The target is a surface-adhesin E family protein from Acinetobacter.

Target sequence: MNFKNVLILSICGLISTNSFSESNWELIGKNEVGVYYEIKPDSISSINQSYPRATHKAWIKSVVVEDKIQDGLAVGDYNLSLMYFDCENNTLGVKSSTNYVKQKNGTVKNILLTSYLSSMFDVIPGSIGNVVYDRVCN

Starting nanobody, numbered sequentially along the chain: EVQLVESGGGLVQAGGSLRLFCAASGFTFSLYSMAWLRQAPGKRREWVALINSGGKTYYADSVKDRFTISRDNAKNTVSLQMNSLKPEDTAIYFCARFDGFKFTLWGQGTQVTVSS

Modelled complex:
Amino acid sequence: MNFKNVLILSICGLISTNSFSESNWELIGKNEVGVYYEIKPDSISSINQSYPRATHKAWIKSVVVEDKIQDGLAVGDYNLSLMYFDCENNTLGVKSSTNYVKQKNGTVKNILLTSYLSSMFDVIPGSIGNVVYDRVCN
Amino acid sequence: EVQLVESGGGLVQAGGSLRLFCAASGFTFSLYSMAWLRQAPGKRREWVALINSGGKTYYADSVKDRFTISRDNAKNTVSLQMNSLKPEDTAIYFCARFDGFKFTLWGQGTQVTVSS
């Protein structure tokens, strides 16, 4: 291959953004108790679910960055939630949610909070959920 | 140890009033948004009122101007004043903690029944 052909292929390969899509979390906001919320943009996808109705899903990560409360979570502990959205009816819900809590021995304990979508809720205006909904649906 | 306990539910005639109470323990109550939700038989659970840590309130359209949410940070309580009650308000009412994105802690619920 001559140098021009390698450059063209390398430019396309270098801009494939594989590292960008594999590990990127986009900051959405911080709540009142020192938890950051992030969305994984490459996890946003369309779905066709009827009961309960949902049109989109996305992974949301929350990370404790300030230990303002005594609820068993410390700085660096995080949650991963698979969220469902109905972009036609302005609702969202939790499909699954797991806490990841660092233990004294250095291991991470996984605490399953839910693995079942029980309800979709109307988006609460001005909330982090509103920002996430707009990011997924708009 | 982290818990929400509701009280104040009961049977009331249409047009009447009830006040629900929720006692919180085991977390820094003043930093969280708090909400009341309800679930009627055969229906999905829906939020009806929310109060943020700064005291700003939000209401579902179906209860606006009839229900008033309030909080007492010194007592770690949130309450719901329900006026002009209708049979459609019959439900189990839940107190919940809201983190700005999702409901993270739930009470056991208290039954409200509005008879015609």

Every structure and every effect of a substitution here is inferred from computational predictions, not measured.

Does F103R do anything to binding at all?

Prediction: Yes, it weakens it greatly. Phe103, in the binder's CDR3 loop, rests against the target's Phe121. With arginine there, the binder can no longer be placed reliably on the target. A charged side chain is probably a poor partner for that nonpolar ring.

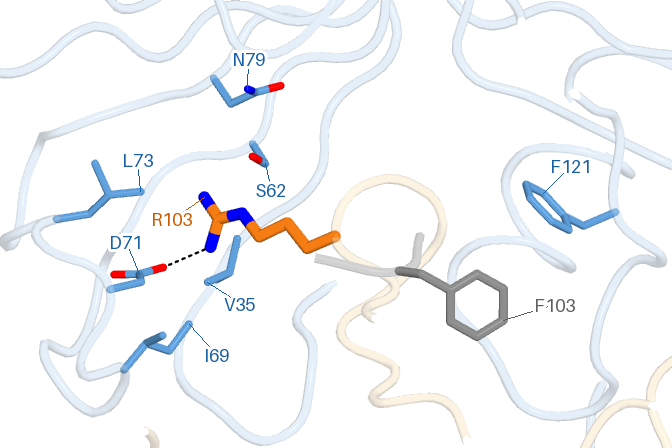
F103R, with the old side chain in gray, the new one in orange, and target residues including Ile69, Asp71 and Phe121 in blue. Throughout, dashed lines are the polar contacts of just the one model drawn; a bond that most other predictions lack is treated as absent in the text.

Weaker or stronger: the binder with F103Y?

Prediction: Much stronger. Tyrosine keeps the aromatic contact with target Phe121. Elsewhere, binder Ser33 and Trp47 gain hydrogen bonds to target Glu32 and Asp122, respectively, while binder Arg44 loses its bond to the target backbone. The added hydroxyl has no evident partner, so the local contacts don't explain a gain this large. This candidate becomes the baseline.

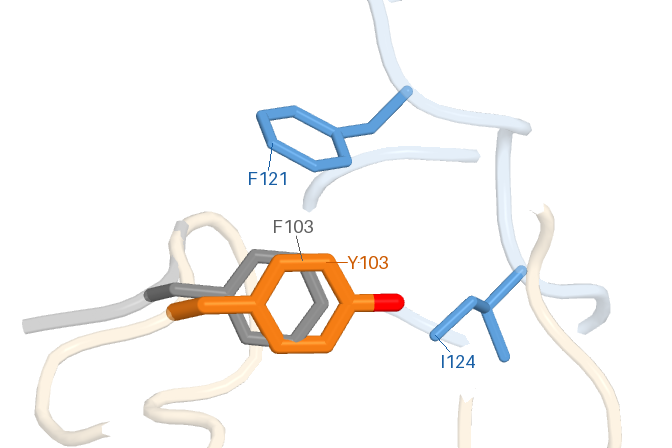
F103Y beside the target's Phe121 and Ile124.

Is binding preserved, improved, or reduced following L31D/Y103F?

Prediction: Reduced. Binder Leu31, in CDR1, lies against target Lys68, which aspartate only grazes despite its opposite charge. Position 103 still meets target Phe121, but binder Trp47 loses its new hydrogen bond. Undoing F103Y could account for the decline, leaving the aspartate's own effect unclear.

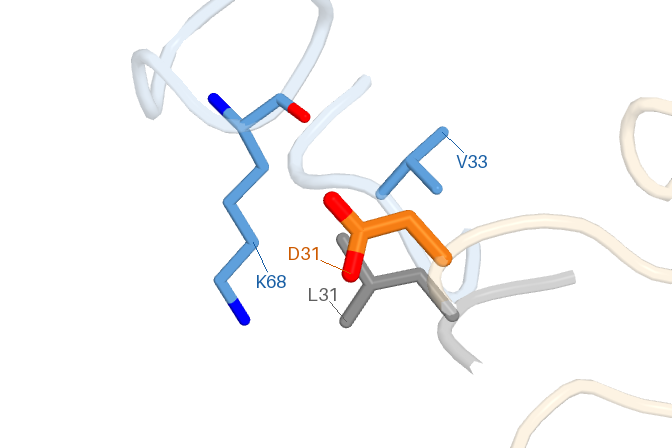
L31D with the target's Val33 and Lys68.

Does Y58F/D99S make any difference to binding?

Prediction: Not really, it's about neutral. In CDR3, Asp99 hydrogen-bonds to target Asn31 and Tyr37, whereas serine merely brushes Tyr37. In CDR2, Phe58 sits more snugly against target Pro125 than tyrosine does. Either the changes offset each other or the aspartate's bonds are worth little. The baseline stays.

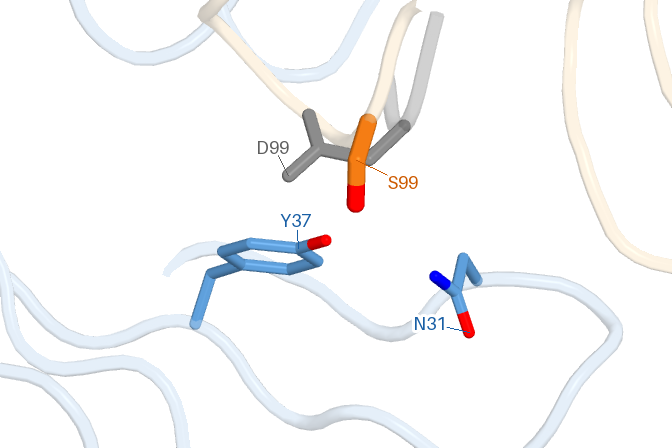
D99S with the target's Asn31 and Tyr37.

Is the binder weaker or stronger with D99L/G100S?

Prediction: Stronger. Leu99 trades the aspartate's hydrogen bonds for packing against target Glu32 and Val33. Gly100 offers only backbone bonds, to target Ile128 and Gly129; serine keeps the latter and takes over hydrogen bonding to target Asn31 and Tyr37. The pair may work by adding nonpolar contact while keeping those polar groups satisfied. Both substitutions join the baseline.

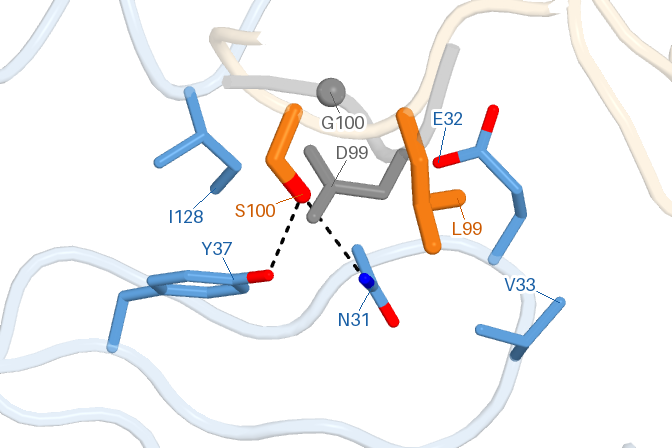
D99L/G100S among the target's Asn31, Glu32, Val33, Tyr37 and Ile128.

Does Y32R/K102E leave binding preserved, improved, or reduced?

Prediction: Improved. Arg32, in CDR1, touches target Ile69 just as tyrosine does, and binder position 102 only skims the target with either charge. Neighboring Phe101, however, gains contact with target Ile60, Leu92 and Ile128. A better-seated CDR3 is a plausible reason, though neither substitution can be credited alone. Both are carried forward.

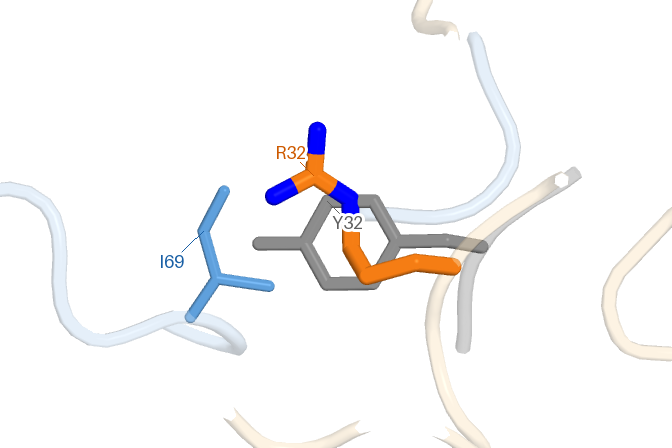
Y32R next to the target's Ile69.

Does F98V affect binding at all?

Prediction: Yes, it weakens it. Phe98, in CDR3, spans target Ile124 and Ser127, while valine reaches only Ile124. The binder's framework also loses contacts, Leu37 with target Phe121 and Trp47 with target Asp122. Valine is nonpolar too, but seems too small to stand in for the ring.

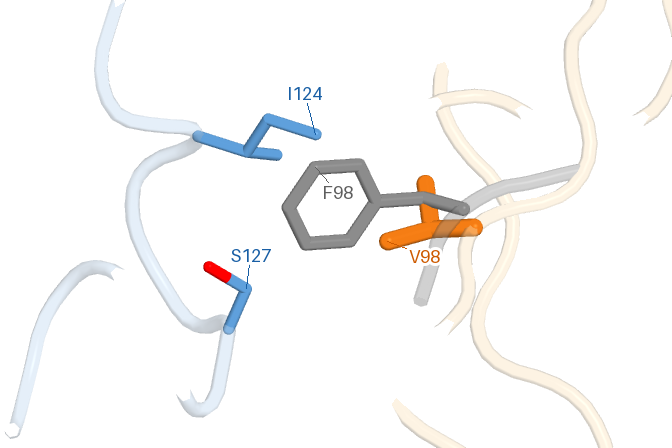
F98V with the target's Ile124 and Ser127, the old binder overlaid on the new pose.

Weaker or stronger: the candidate carrying F98L/Y103L?

Prediction: Much weaker. In the baseline, Phe98 and Tyr103 cover the target loop bearing Phe121, Ile124 and Ser127. With leucine at both positions, no dependable model of the complex emerges. This loop may need broad, flat rings more than greasiness alone, although the blame can't be divided between the substitutions.

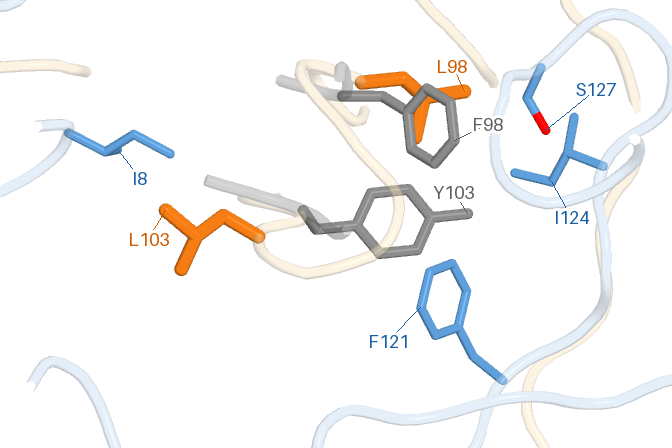
F98L/Y103L with target residues including Phe121, Ile124 and Ser127.

Is binding preserved, improved, or reduced after Y58L/S100V?

Prediction: Sharply reduced. Val100 still touches target Tyr37 and Ile128, but it has no hydroxyl to bond with Asn31 and Tyr37, and the backbone bond to target Gly129 goes too. Meanwhile, Leu58 hardly reaches target Pro125, where tyrosine rests. Either loss could matter.

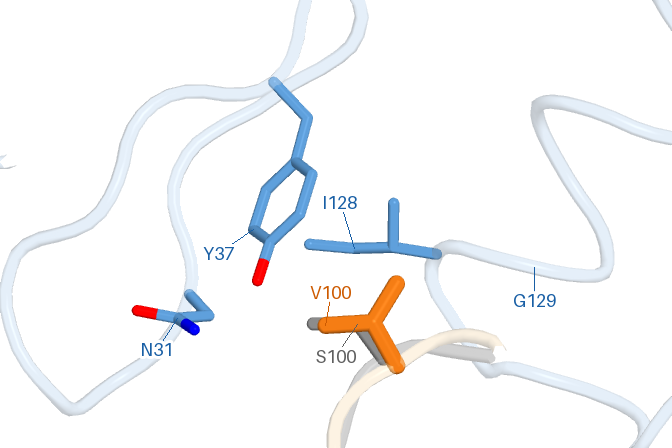
S100V among the target's Asn31, Tyr37, Ile128 and Gly129.

Does L50W do anything to binding?

Prediction: Yes, it weakens it. Leu50, in CDR2, meets target Ile124, and tryptophan extends that contact to Gly126 and Ser127. But binder Leu37 comes away from target Phe121, and binder Phe101 from target Ile128. The bulky ring probably wins its extra surface by disturbing the fit elsewhere.

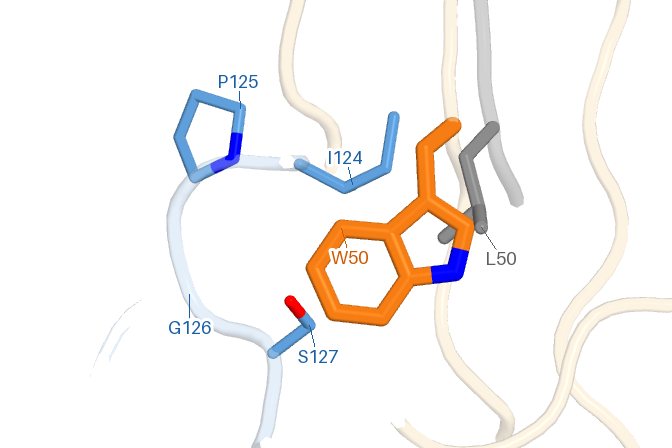
L50W beside the target's Ile124, Pro125, Gly126 and Ser127.

Weaker or stronger: the binder with F101N?

Prediction: Much weaker. Phe101, in CDR3, nestles among target Tyr37, Ile60, Met83, Leu92, Val94, Ile128 and Gly129. Asparagine keeps only the contact with Met83. Small and polar, it likely leaves this largely hydrophobic pocket underfilled and gets little in return for shedding its water.

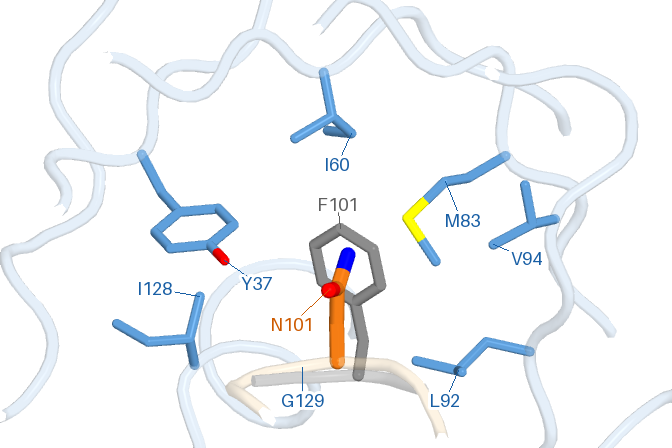
F101N with target residues including Tyr37, Ile60, Met83, Leu92, Val94 and Ile128.

Following R32L/Y103A, is binding preserved, improved, or reduced?

Prediction: Greatly reduced. The baseline sets Arg32 against target Ile69 and Tyr103 against target Phe121; this candidate has no trustworthy placement at all. Given the earlier results at 103, the missing ring is the likelier cause, but Leu32 may contribute.

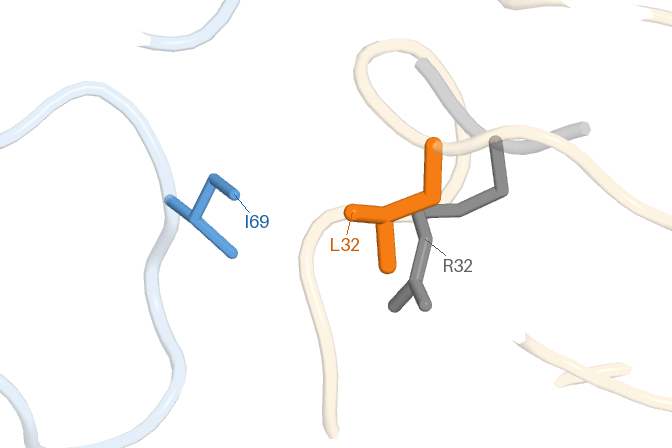
R32L with the target's Ile69.

Does Y103S change binding at all?

Prediction: Yes, it weakens it severely. Serine retains a hydroxyl but drops the ring that meets target Phe121, and the binder's position becomes uncertain. With nothing else changed, this suggests that whatever tyrosine's hydroxyl adds depends on the ring carrying it.

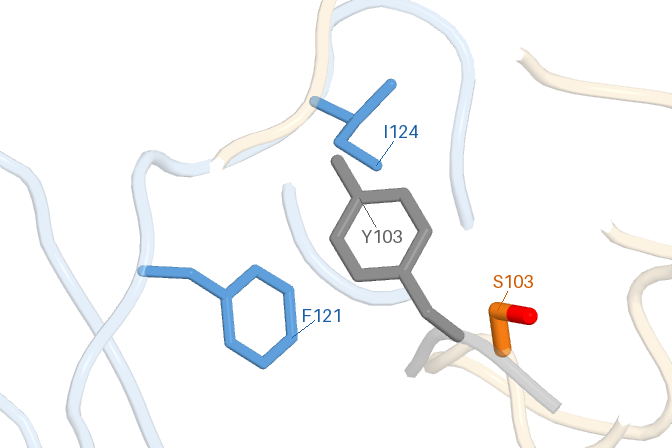
Y103S with the target's Phe121 and Ile124.

Is the binder weaker or stronger with L99W?

Prediction: Weaker. In the current baseline, Leu99 lies against target Asn31 and Val33. Tryptophan keeps Val33 and reaches Val35 and Ile69, but leaves Asn31. Binder Ser53 gains hydrogen bonding to target Glu32 as binder Ser33 loses it, and binder Trp47 and Phe98 give up some packing. The larger side chain may be nudging the binder off its seat.

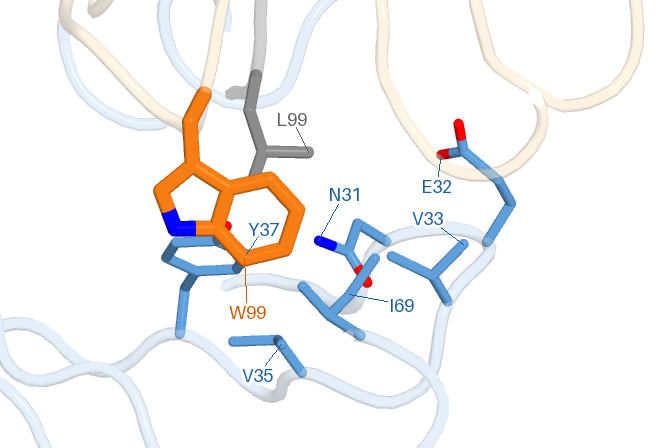
L99W among target residues including Asn31, Val33, Val35 and Ile69.

Is binding preserved, improved, or reduced with L50S/Y58F?

Prediction: Greatly reduced. Ser50 retains little of leucine's contact with target Ile124, and binder Leu37 parts from target Phe121. Phe58 holds on to target Pro125 and adds Gly126. Since Y58F also appears in a neutral pair, suspicion falls on the small, polar serine, though it isn't tested alone.

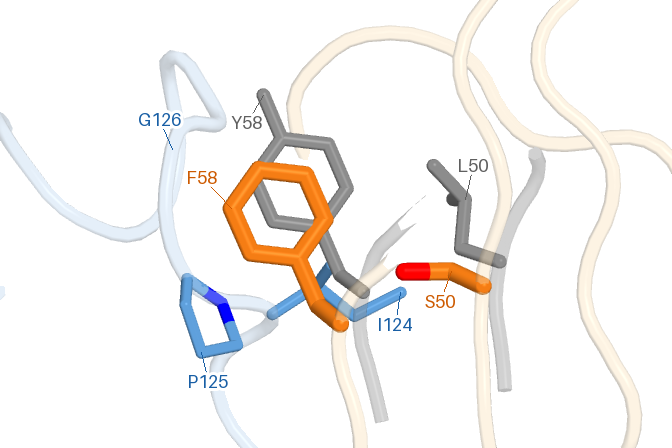
L50S/Y58F beside the target's Ile124, Pro125 and Gly126.

The best design overall carries Y32R/D99L/G100S/K102E/F103Y. It is predicted to bind far better than the starting nanobody, with a confidently modelled interface.

Final sequence: EVQLVESGGGLVQAGGSLRLFCAASGFTFSLRSMAWLRQAPGKRREWVALINSGGKTYYADSVKDRFTISRDNAKNTVSLQMNSLKPEDTAIYFCARFLSFEYTLWGQGTQVTVSS

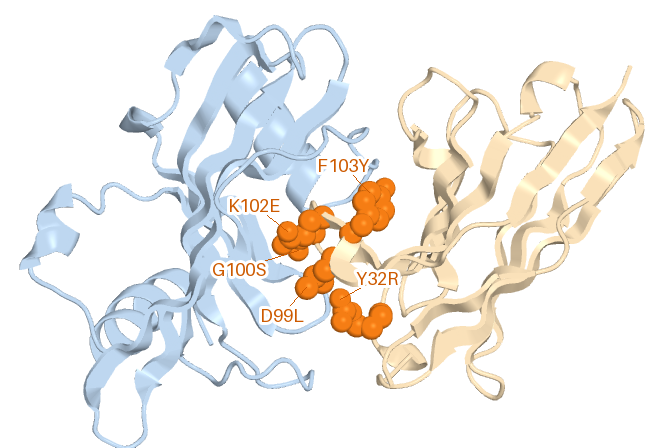
The final complex, with the target in pale blue, the binder in pale orange, and the side chains that differ from the start as orange spheres.

So what does this target want from a binder? Above all, the predictions favor aromatic rings in CDR3: phenylalanine at 101 to fill the target's hydrophobic pocket around Met83, tyrosine at 103 against target Phe121, and phenylalanine at 98 across target Ile124 and Ser127. Between them, they favor leucine at 99 paired with serine at 100, which combines nonpolar packing with hydrogen bonds to target Asn31, Tyr37 and Gly129. Arg32 and Glu102 in the binder are also favored as a pair, for less clear reasons.

Around that core, the preferred model keeps a medium-sized nonpolar side chain at 50 for target Ile124 and a ring at 58 for target Pro125. The framework takes part as well, though no candidate varies it: Leu37 and Trp106 meet target Phe121, Trp47 lies along the same loop, and Arg44 forms a salt bridge with target Asp122.

The predictions argue against replacing the CDR3 rings with small, polar or charged residues, and against putting tryptophan at 50 or 99, where extra local contact comes with lost packing elsewhere.